# A nanobody against a RidA family protein

The target is a RidA family protein from Pseudomonadota, possibly one domain of a longer chain: MGKRRSIDVEGFSHGANPIPAASRVGNIVMTGGVSGLDPATQTIPPDAAEQCRLMFANLRRILEAAGTSPDDVVKVTVWIRNQKVREVINPQWLAMFPNAASRPARHTLLNENLAGSLLIQCDAMAVITAG

The starting nanobody, numbered sequentially along its chain: EVQLVESGGGTVQPGGSLRLSCEVSGTTFSLYEMGWDRQAPGKQRELVATISTRGITYYADSVKGRFAISRDKDKNTVYLEMNNLKPEDTAVYYCDVSDPRDADLFGGTSWGQGTQVTVSS

Backbone model:
Amino acid sequence: MGKRRSIDVEGFSHGANPIPAASRVGNIVMTGGVSGLDPATQTIPPDAAEQCRLMFANLRRILEAAGTSPDDVVKVTVWIRNQKVREVINPQWLAMFPNAASRPARHTLLNENLAGSLLIQCDAMAVITAG
Amino acid sequence: EVQLVESGGGTVQPGGSLRLSCEVSGTTFSLYEMGWDRQAPGKQRELVATISTRGITYYADSVKGRFAISRDKDKNTVYLEMNNLKPEDTAVYYCDVSDPRDADLFGGTSWGQGTQVTVSS
């Protein structure tokens, strides 16, 4: 059993909050909240589809920094501010998880109180099966 | 600690105008997305307007074209100019700040104490 390791990713942090992008113990990786933060500008774009695209791009970067990949993801939980935002998810979901026989579970939940201008965010759990 | 002080609320007649101000202290102002929410009696809080760290604005449909948000880095202040006010705009208005880098659902937003806006019909 390995020691717990905090995963940090350049351009993506939780600001002043002492929260790593993800945490890893052995073969288990859990992310914190993942948003559509643009790493180049450090802003959240106003468009939901663009937030979603960036959110999945950020998720990939976090998984890779943790030593894993989308292939090891078991569950993604997605939070949306309103029901209309749901329509932007599947294009990115299918792009990241194109094999129907090998997709993670997903739960999409409504939260009208997402922080600031966030329309969507997610978290993910991965289990590394190497070995 | 981030501190927010709203001012500029009051009572106006329909069609009137108000300008809300929010002074921000205890942090680096340029790192925060700023916004205004409102809450009418018996209703849930709703987002009114936001302005990003780069000045990009967003407005709820109910206020688009009537309200304008702006920020002044030199004064560490965010403003909400409210024009053509309607009775349905009556609410407590809250200034809020959010670190756009922080996606922690329950710890990423700070709010002020609010300022009352009343549009008497």

Every structure and binding effect described here was computed, not measured, and would need experiments to confirm it.

## CDR3 and CDR2 against the target's loops

Trial 1 made two mutations in CDR3 of the starting nanobody, the first working design: D99L/L105V. D99 only grazed the target's G15 and A16, while L105 packed against the target's W79 and Q121. The double mutant was less likely to bind, by the model, so the working design stayed as it was. The variant was not placed with confidence, so its new contacts can't be read. Exchanging a charged side chain for a greasy one at 99 may have hurt, but the trial can't separate that from the trimming of L105.

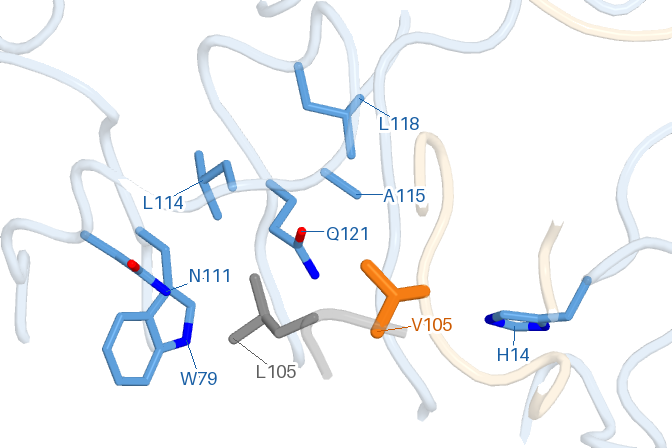
Close-up of L105V near the target's W79, L114 and Q121, with the old side chain in gray, the new one in orange and the target's residues in blue. The close-ups each come from a single predicted structure, whose polar contacts are dashed; the text counts only contacts that most of the models share.

Trial 2 turned to CDR2 with a single mutation, R54F. In the working design, R54 hydrogen-bonded to the backbone of the target's T41 and packed on T41 and T43. The model gave a predicted loss, and R54 was kept. No reliable position emerged for F54. A likely reason is that phenylalanine, having no polar group on its side chain, could not replace the arginine's hydrogen bond.

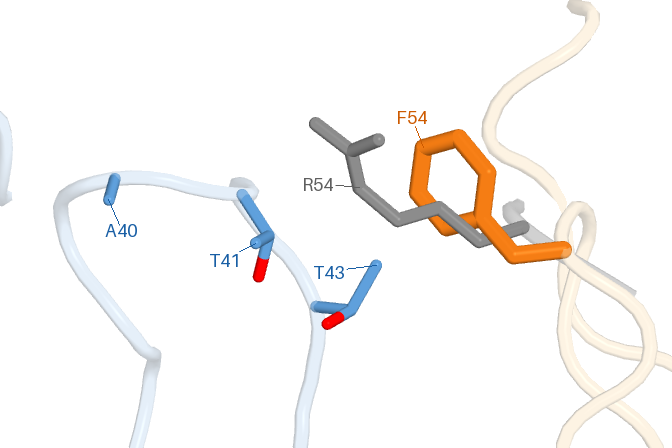
Close-up of R54F beside the target's A40, T41 and T43.

Trial 3 paired S98R with L105F, both in CDR3. S98 was a small residue making slight contact with the target's A115 and G116; L105 was still packed on the target's W79 and Q121. Binding was predicted to weaken, and neither mutation was carried forward. The modelled complex was too uncertain to show where R98 or F105 went. Both new side chains are much bulkier than the old ones, so crowding is a fair guess, though not one that can be pinned on either position.

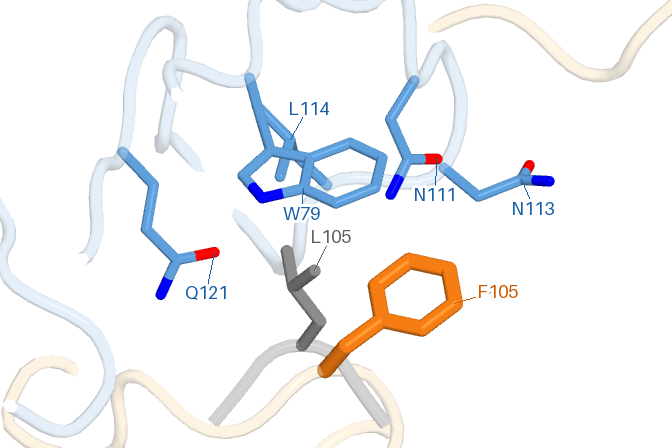
Close-up of L105F with the target's W79, L114 and Q121.

Trial 4 combined S98Y with D102F. S98 had the same light touch on the target's A115 and G116, and D102 made a hydrogen bond to the target's N17. The pair came out as a predicted loss, leaving the working design unchanged. Its contacts could not be resolved. Phenylalanine cannot hydrogen-bond through its side chain, so the link to N17 was probably given up, but Y98 may have contributed too.

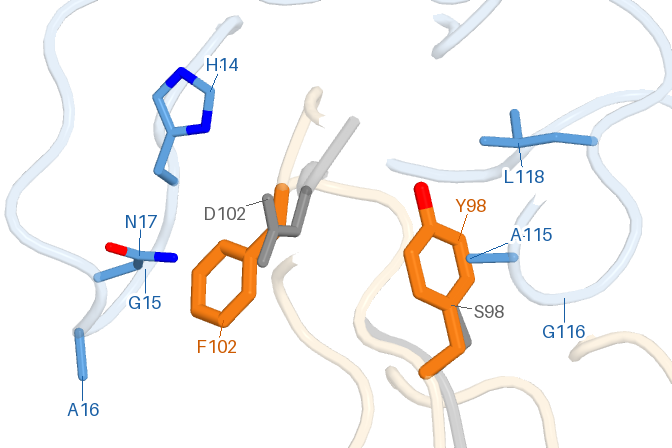
Close-up of D102F and S98Y near the target's N17, A115 and G116.

Trial 5 joined three mutations, R54Y/S98N/D104E. R54 held the target's T41 and T43, S98 brushed A115 and G116, and D104 packed on the target's I19. This variant, too, was less likely to bind, by the model, and the working design stood. With no dependable pose, the contacts don't say which mutation mattered. Losing the positive charge at 54 is one possible cause.

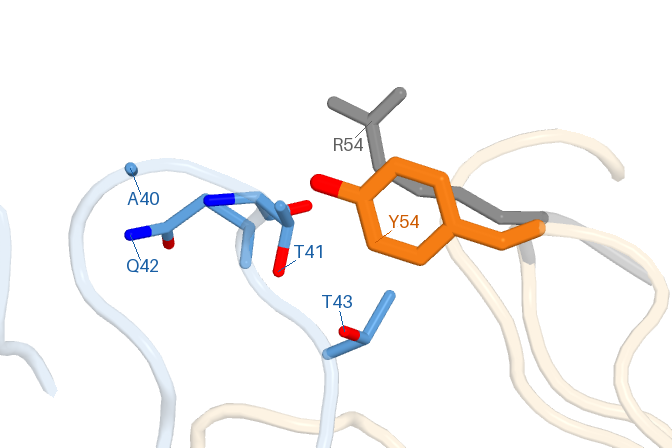
Close-up of R54Y with the target's T41, Q42 and T43.

## The middle of CDR3, and E33 in CDR1

Trial 6 tested R101Y alone. R101, in CDR3, lay against the target's G15, L37 and Q42. The outcome was a predicted loss, so R101 remained. The model did not settle on a position for Y101. Tyrosine is large enough to pack but carries no positive charge, which may be part of what the site misses.

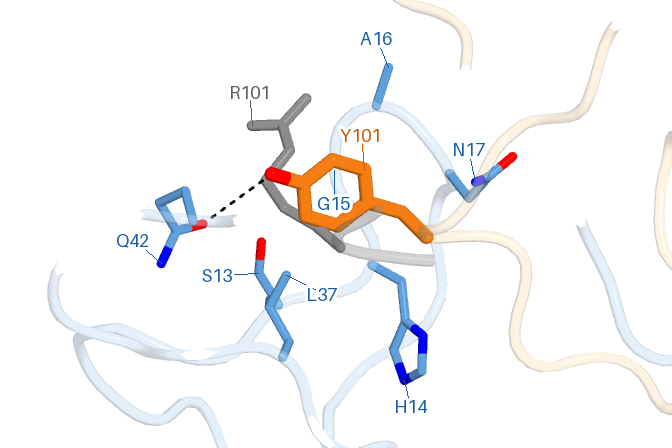
Close-up of R101Y among the target's G15, L37 and Q42.

Trial 7 changed three CDR3 residues at once: D102L/A103N/G108W. D102 supplied the hydrogen bond to the target's N17; A103 packed on G33 and used its own backbone to hydrogen-bond Q121; G108 made slight contact with A115. The model predicted weaker binding, and all three mutations were dropped. The new contacts were left undefined. Leucine can't replace D102's hydrogen bond, yet the polar N103 and the very large W108 are equally open to suspicion.

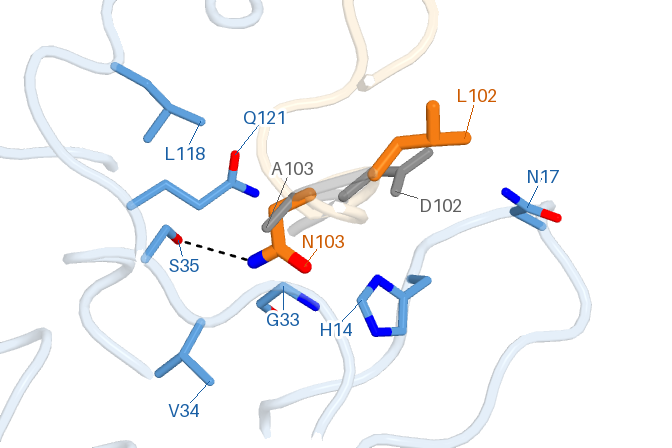
Close-up of A103N and D102L near the target's N17, G33 and Q121.

Trial 8 moved to CDR1 with E33Y. E33 hydrogen-bonded both to the side chain and to the backbone of the target's S117, and also packed on it. The mutant showed a predicted loss, and E33 stayed in place. Y33 had no trustworthy placement. Tyrosine is bulkier and lacks glutamate's negative charge, either of which could have disturbed the contact with S117.

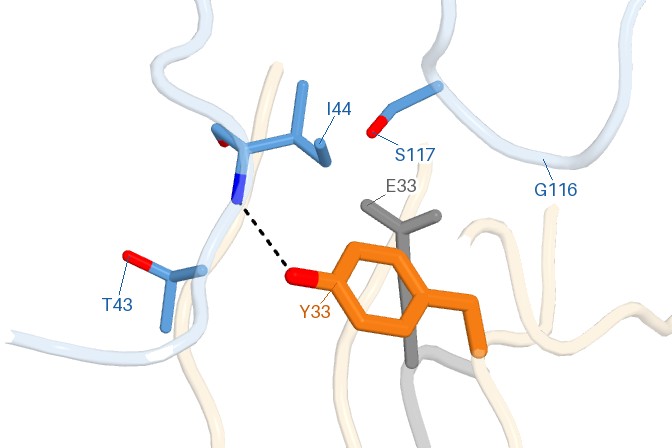
Close-up of E33Y with the target's I44, G116 and S117.

Trial 9 returned to CDR3 with R101S/L105V/T109S. R101 packed on the target's G15, L37 and Q42, L105 on W79 and Q121, and T109 only skimmed G116. Together the mutations were less likely to bind, by the model, and none was kept. The pose was again too unsure to interpret. All three side chains became smaller, and the cut from arginine to serine was by far the deepest, so lost contact there is plausible but not isolated.

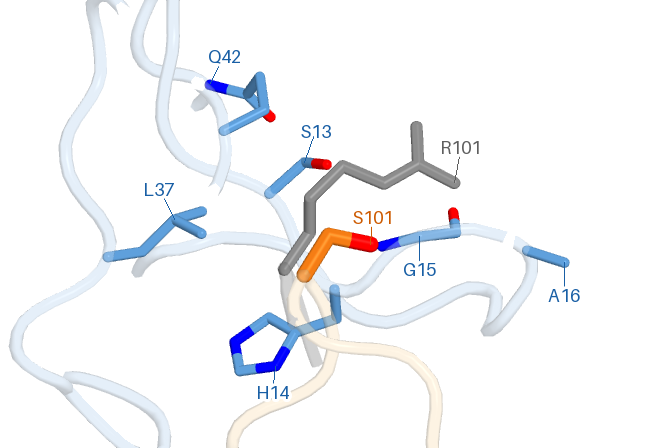
Close-up of R101S near the target's G15, L37 and Q42.

## CDR3 from P100 to F106

Trial 10 made two mutations, D102N/F106G. D102 held its hydrogen bond to the target's N17, whereas F106 had no steady contact with the target. The pair gave a predicted gain and became the working design, which now carried N102 and G106. N102 kept the hydrogen bond to N17, and G106 lightly touched the target's N113, L114 and A115. Asparagine is about the size of aspartate and still polar, which may explain why the bond survived; how much each mutation contributed is unknown.

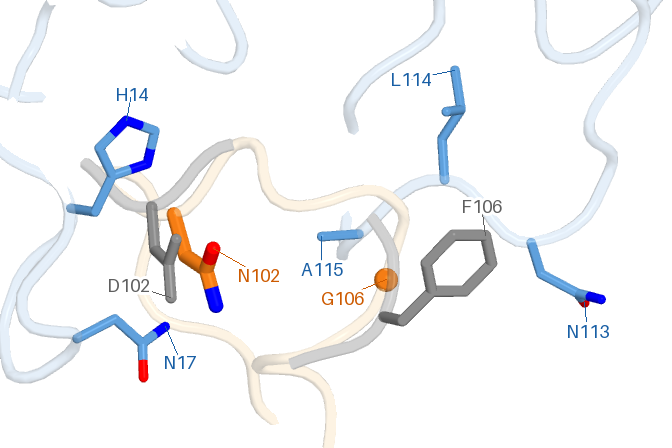
Close-up of D102N and F106G with the target's N17, N113, L114 and A115.

Trial 11 tried A103G on this new background. A103 packed on the target's G33, and its backbone hydrogen-bonded to the target's H14 and Q121. The result was a large predicted loss, and A103 was retained. Where G103 would sit was unclear. Glycine has no side chain to pack with and makes a backbone more flexible, so either effect could be to blame.

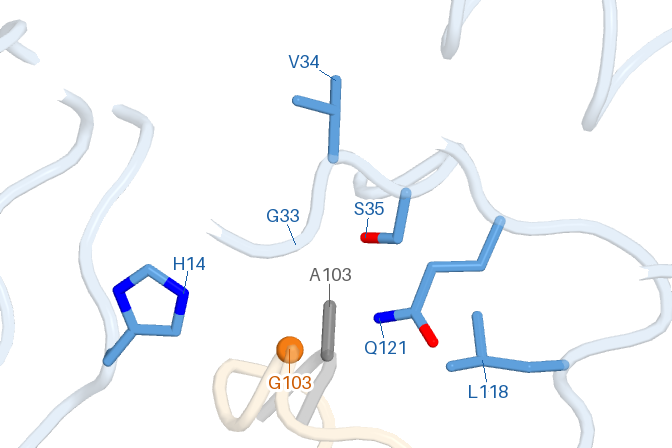
Close-up of A103G beside the target's H14, G33 and Q121.

Trial 12 combined T28I in CDR1 with P100M and L105P in CDR3. T28 had no steady contact with the target, P100 only grazed L37, Q42 and I44, and L105 packed on W79 and Q121. The model returned a large predicted gain, and all three mutations joined the working design. M100 now packed on the target's I44, A115, G116 and L118, while P105 kept W79 and I28 still touched nothing steadily. In CDR2, T50 gained packing on G116, I56 on T43 and Y58 on S117. In exchange, R54 lost its packing on T41, and R101 its packing on G15 and L37. Methionine's longer greasy side chain probably accounts for the new contacts at 100, though the gain belongs to the trio.

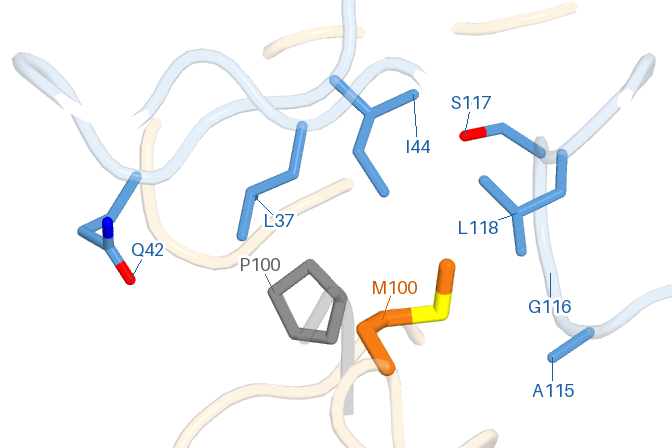
Close-up of P100M among the target's I44, A115, G116 and L118.

## E33 and the R101 to P105 stretch

Trial 13 made E33Q/N102D/G106P, with N102D restoring the starting residue. E33 hydrogen-bonded to the side chain and backbone of the target's S117; N102 lightly touched N17 and Q121, and G106 did the same with N111, N113 and L114. The triple mutant suffered a large predicted loss and was set aside. None of the three new residues was confidently placed. Both E33Q and N102D alter charge with little change in size, while G106P stiffens the loop, and the trial cannot rank them.

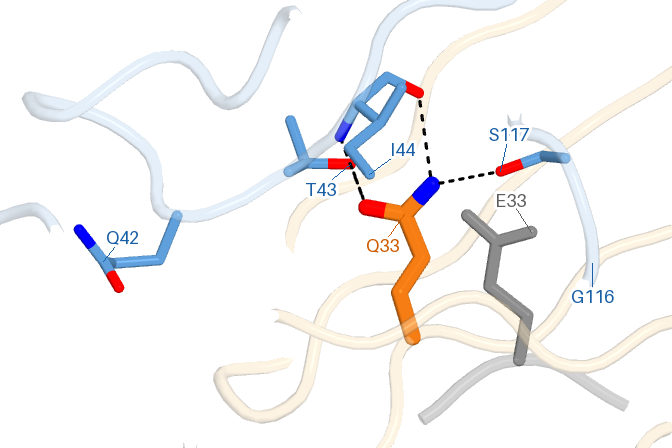
Close-up of E33Q with the target's I44, G116 and S117.

Trial 14 mutated the same CDR1 residue alone, E33N, again starting from hydrogen bonds to the side chain and backbone of S117. By the model it was far less likely to bind, so E33 was kept. N33 could not be located reliably. Asparagine is polar but shorter than glutamate and uncharged, so it may fail to preserve those bonds.

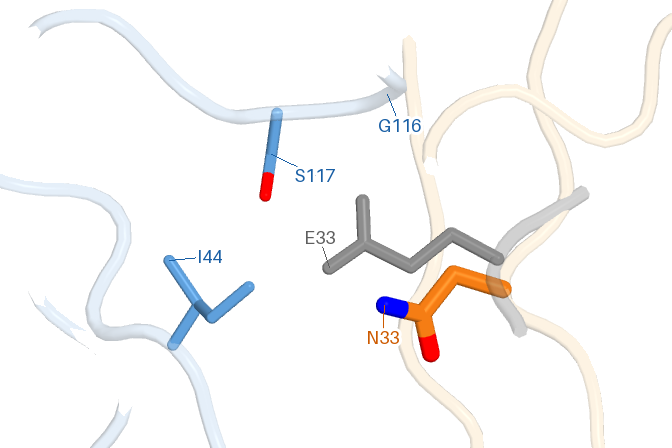
Close-up of E33N near the target's I44, G116 and S117.

Trial 15 paired R101K with N102T. R101 was now busy: its side chain hydrogen-bonded to the target's Q42 and to the backbone of S13, it packed on H14, and its own backbone hydrogen-bonded to N17. N102 lightly touched N17 and Q121. The prediction was a large loss, and both original residues stayed. No clear contacts could be assigned to K101 or T102. Lysine keeps the positive charge but has fewer groups for hydrogen bonding, so charge alone may not be enough at 101, with the caveat that N102T changed as well.

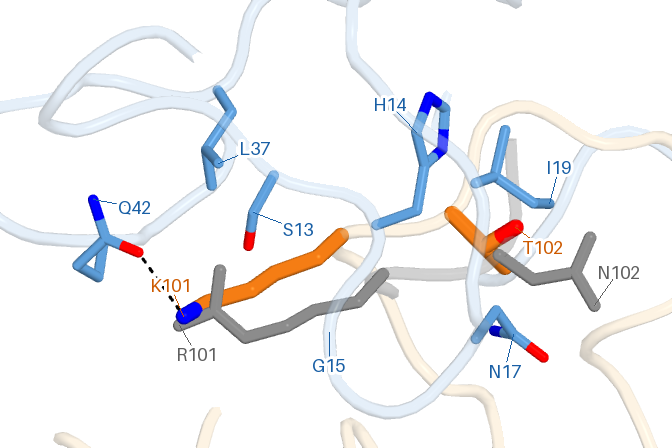
Close-up of R101K and N102T with the target's S13, H14, N17 and Q42.

Trial 16 replaced A103 with proline, A103P. The alanine packed on the target's H14 and I19, and its backbone hydrogen-bonded to Q121. The mutant was more likely to bind, by the model, and P103 entered the working design. It kept all of those contacts and added packing on G33. Nearby, N102 hydrogen-bonded to N17 and packed on it, and P105 regained Q121, while Y58 lost S117. Proline's larger nonpolar surface and stiffer backbone are a likely reason.

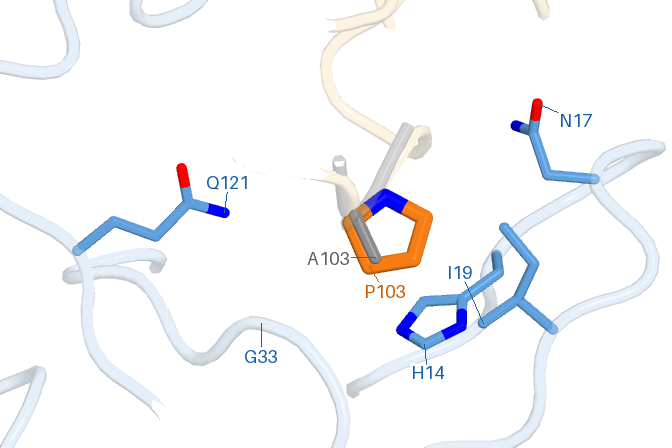
Close-up of A103P with the target's H14, I19, G33 and Q121.

That was the final trial, and its product is the overall best, with a large predicted gain over the starting nanobody. It carries T28I, P100M, D102N, A103P, L105P and F106G: EVQLVESGGGTVQPGGSLRLSCEVSGTIFSLYEMGWDRQAPGKQRELVATISTRGITYYADSVKGRFAISRDKDKNTVYLEMNNLKPEDTAVYYCDVSDMRNPDPGGGTSWGQGTQVTVSS

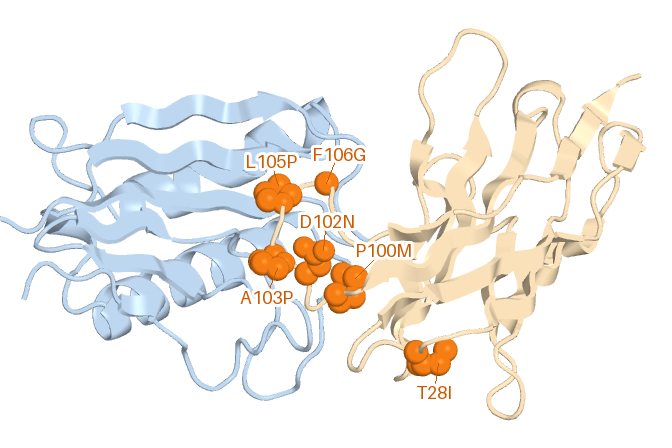
The whole final complex, with the target in pale blue, the binder in pale orange and the side chains that differ from the start as orange spheres.

## What this target wants from a binder

The predictions favor a CDR3 that combines greasy packing with a few well-placed polar groups. At 103 the evidence is cleanest: proline was favored over alanine and glycine strongly disfavored, each tested alone, so a compact, nonpolar residue suits the surface formed by the target's H14, I19 and G33. At 100, methionine reaches I44, A115, G116 and L118, but it arrived together with T28I and L105P. Proline at 105 shares that doubt; valine and phenylalanine there appeared only in losing combinations.

Two charged positions look worth protecting. E33 hydrogen-bonds to S117, and tyrosine and asparagine, each tried alone, were both predicted to weaken binding. R101 engages S13, H14 and Q42; tyrosine alone did worse, as did serine and lysine in combinations. In CDR2, R54 is best left as arginine, since phenylalanine alone was disfavored, although its contacts in the final model are down to packing on T43.

At 102, a polar residue that can hydrogen-bond to N17 is favored, with asparagine present in the best design, though no mutation there was tested alone. S98 is better kept small: it packs on A115 and hydrogen-bonds to the backbone of G116, and arginine, tyrosine and asparagine all came in losing combinations. Glycine at 106 did well alongside D102N, while proline there was part of a heavy predicted loss.

The final model also shows D61 in a salt bridge with the target's K84, a contact no trial tested. Above all, the predictions advise against trading E33 or R101 for uncharged side chains, or removing the side chain at 103.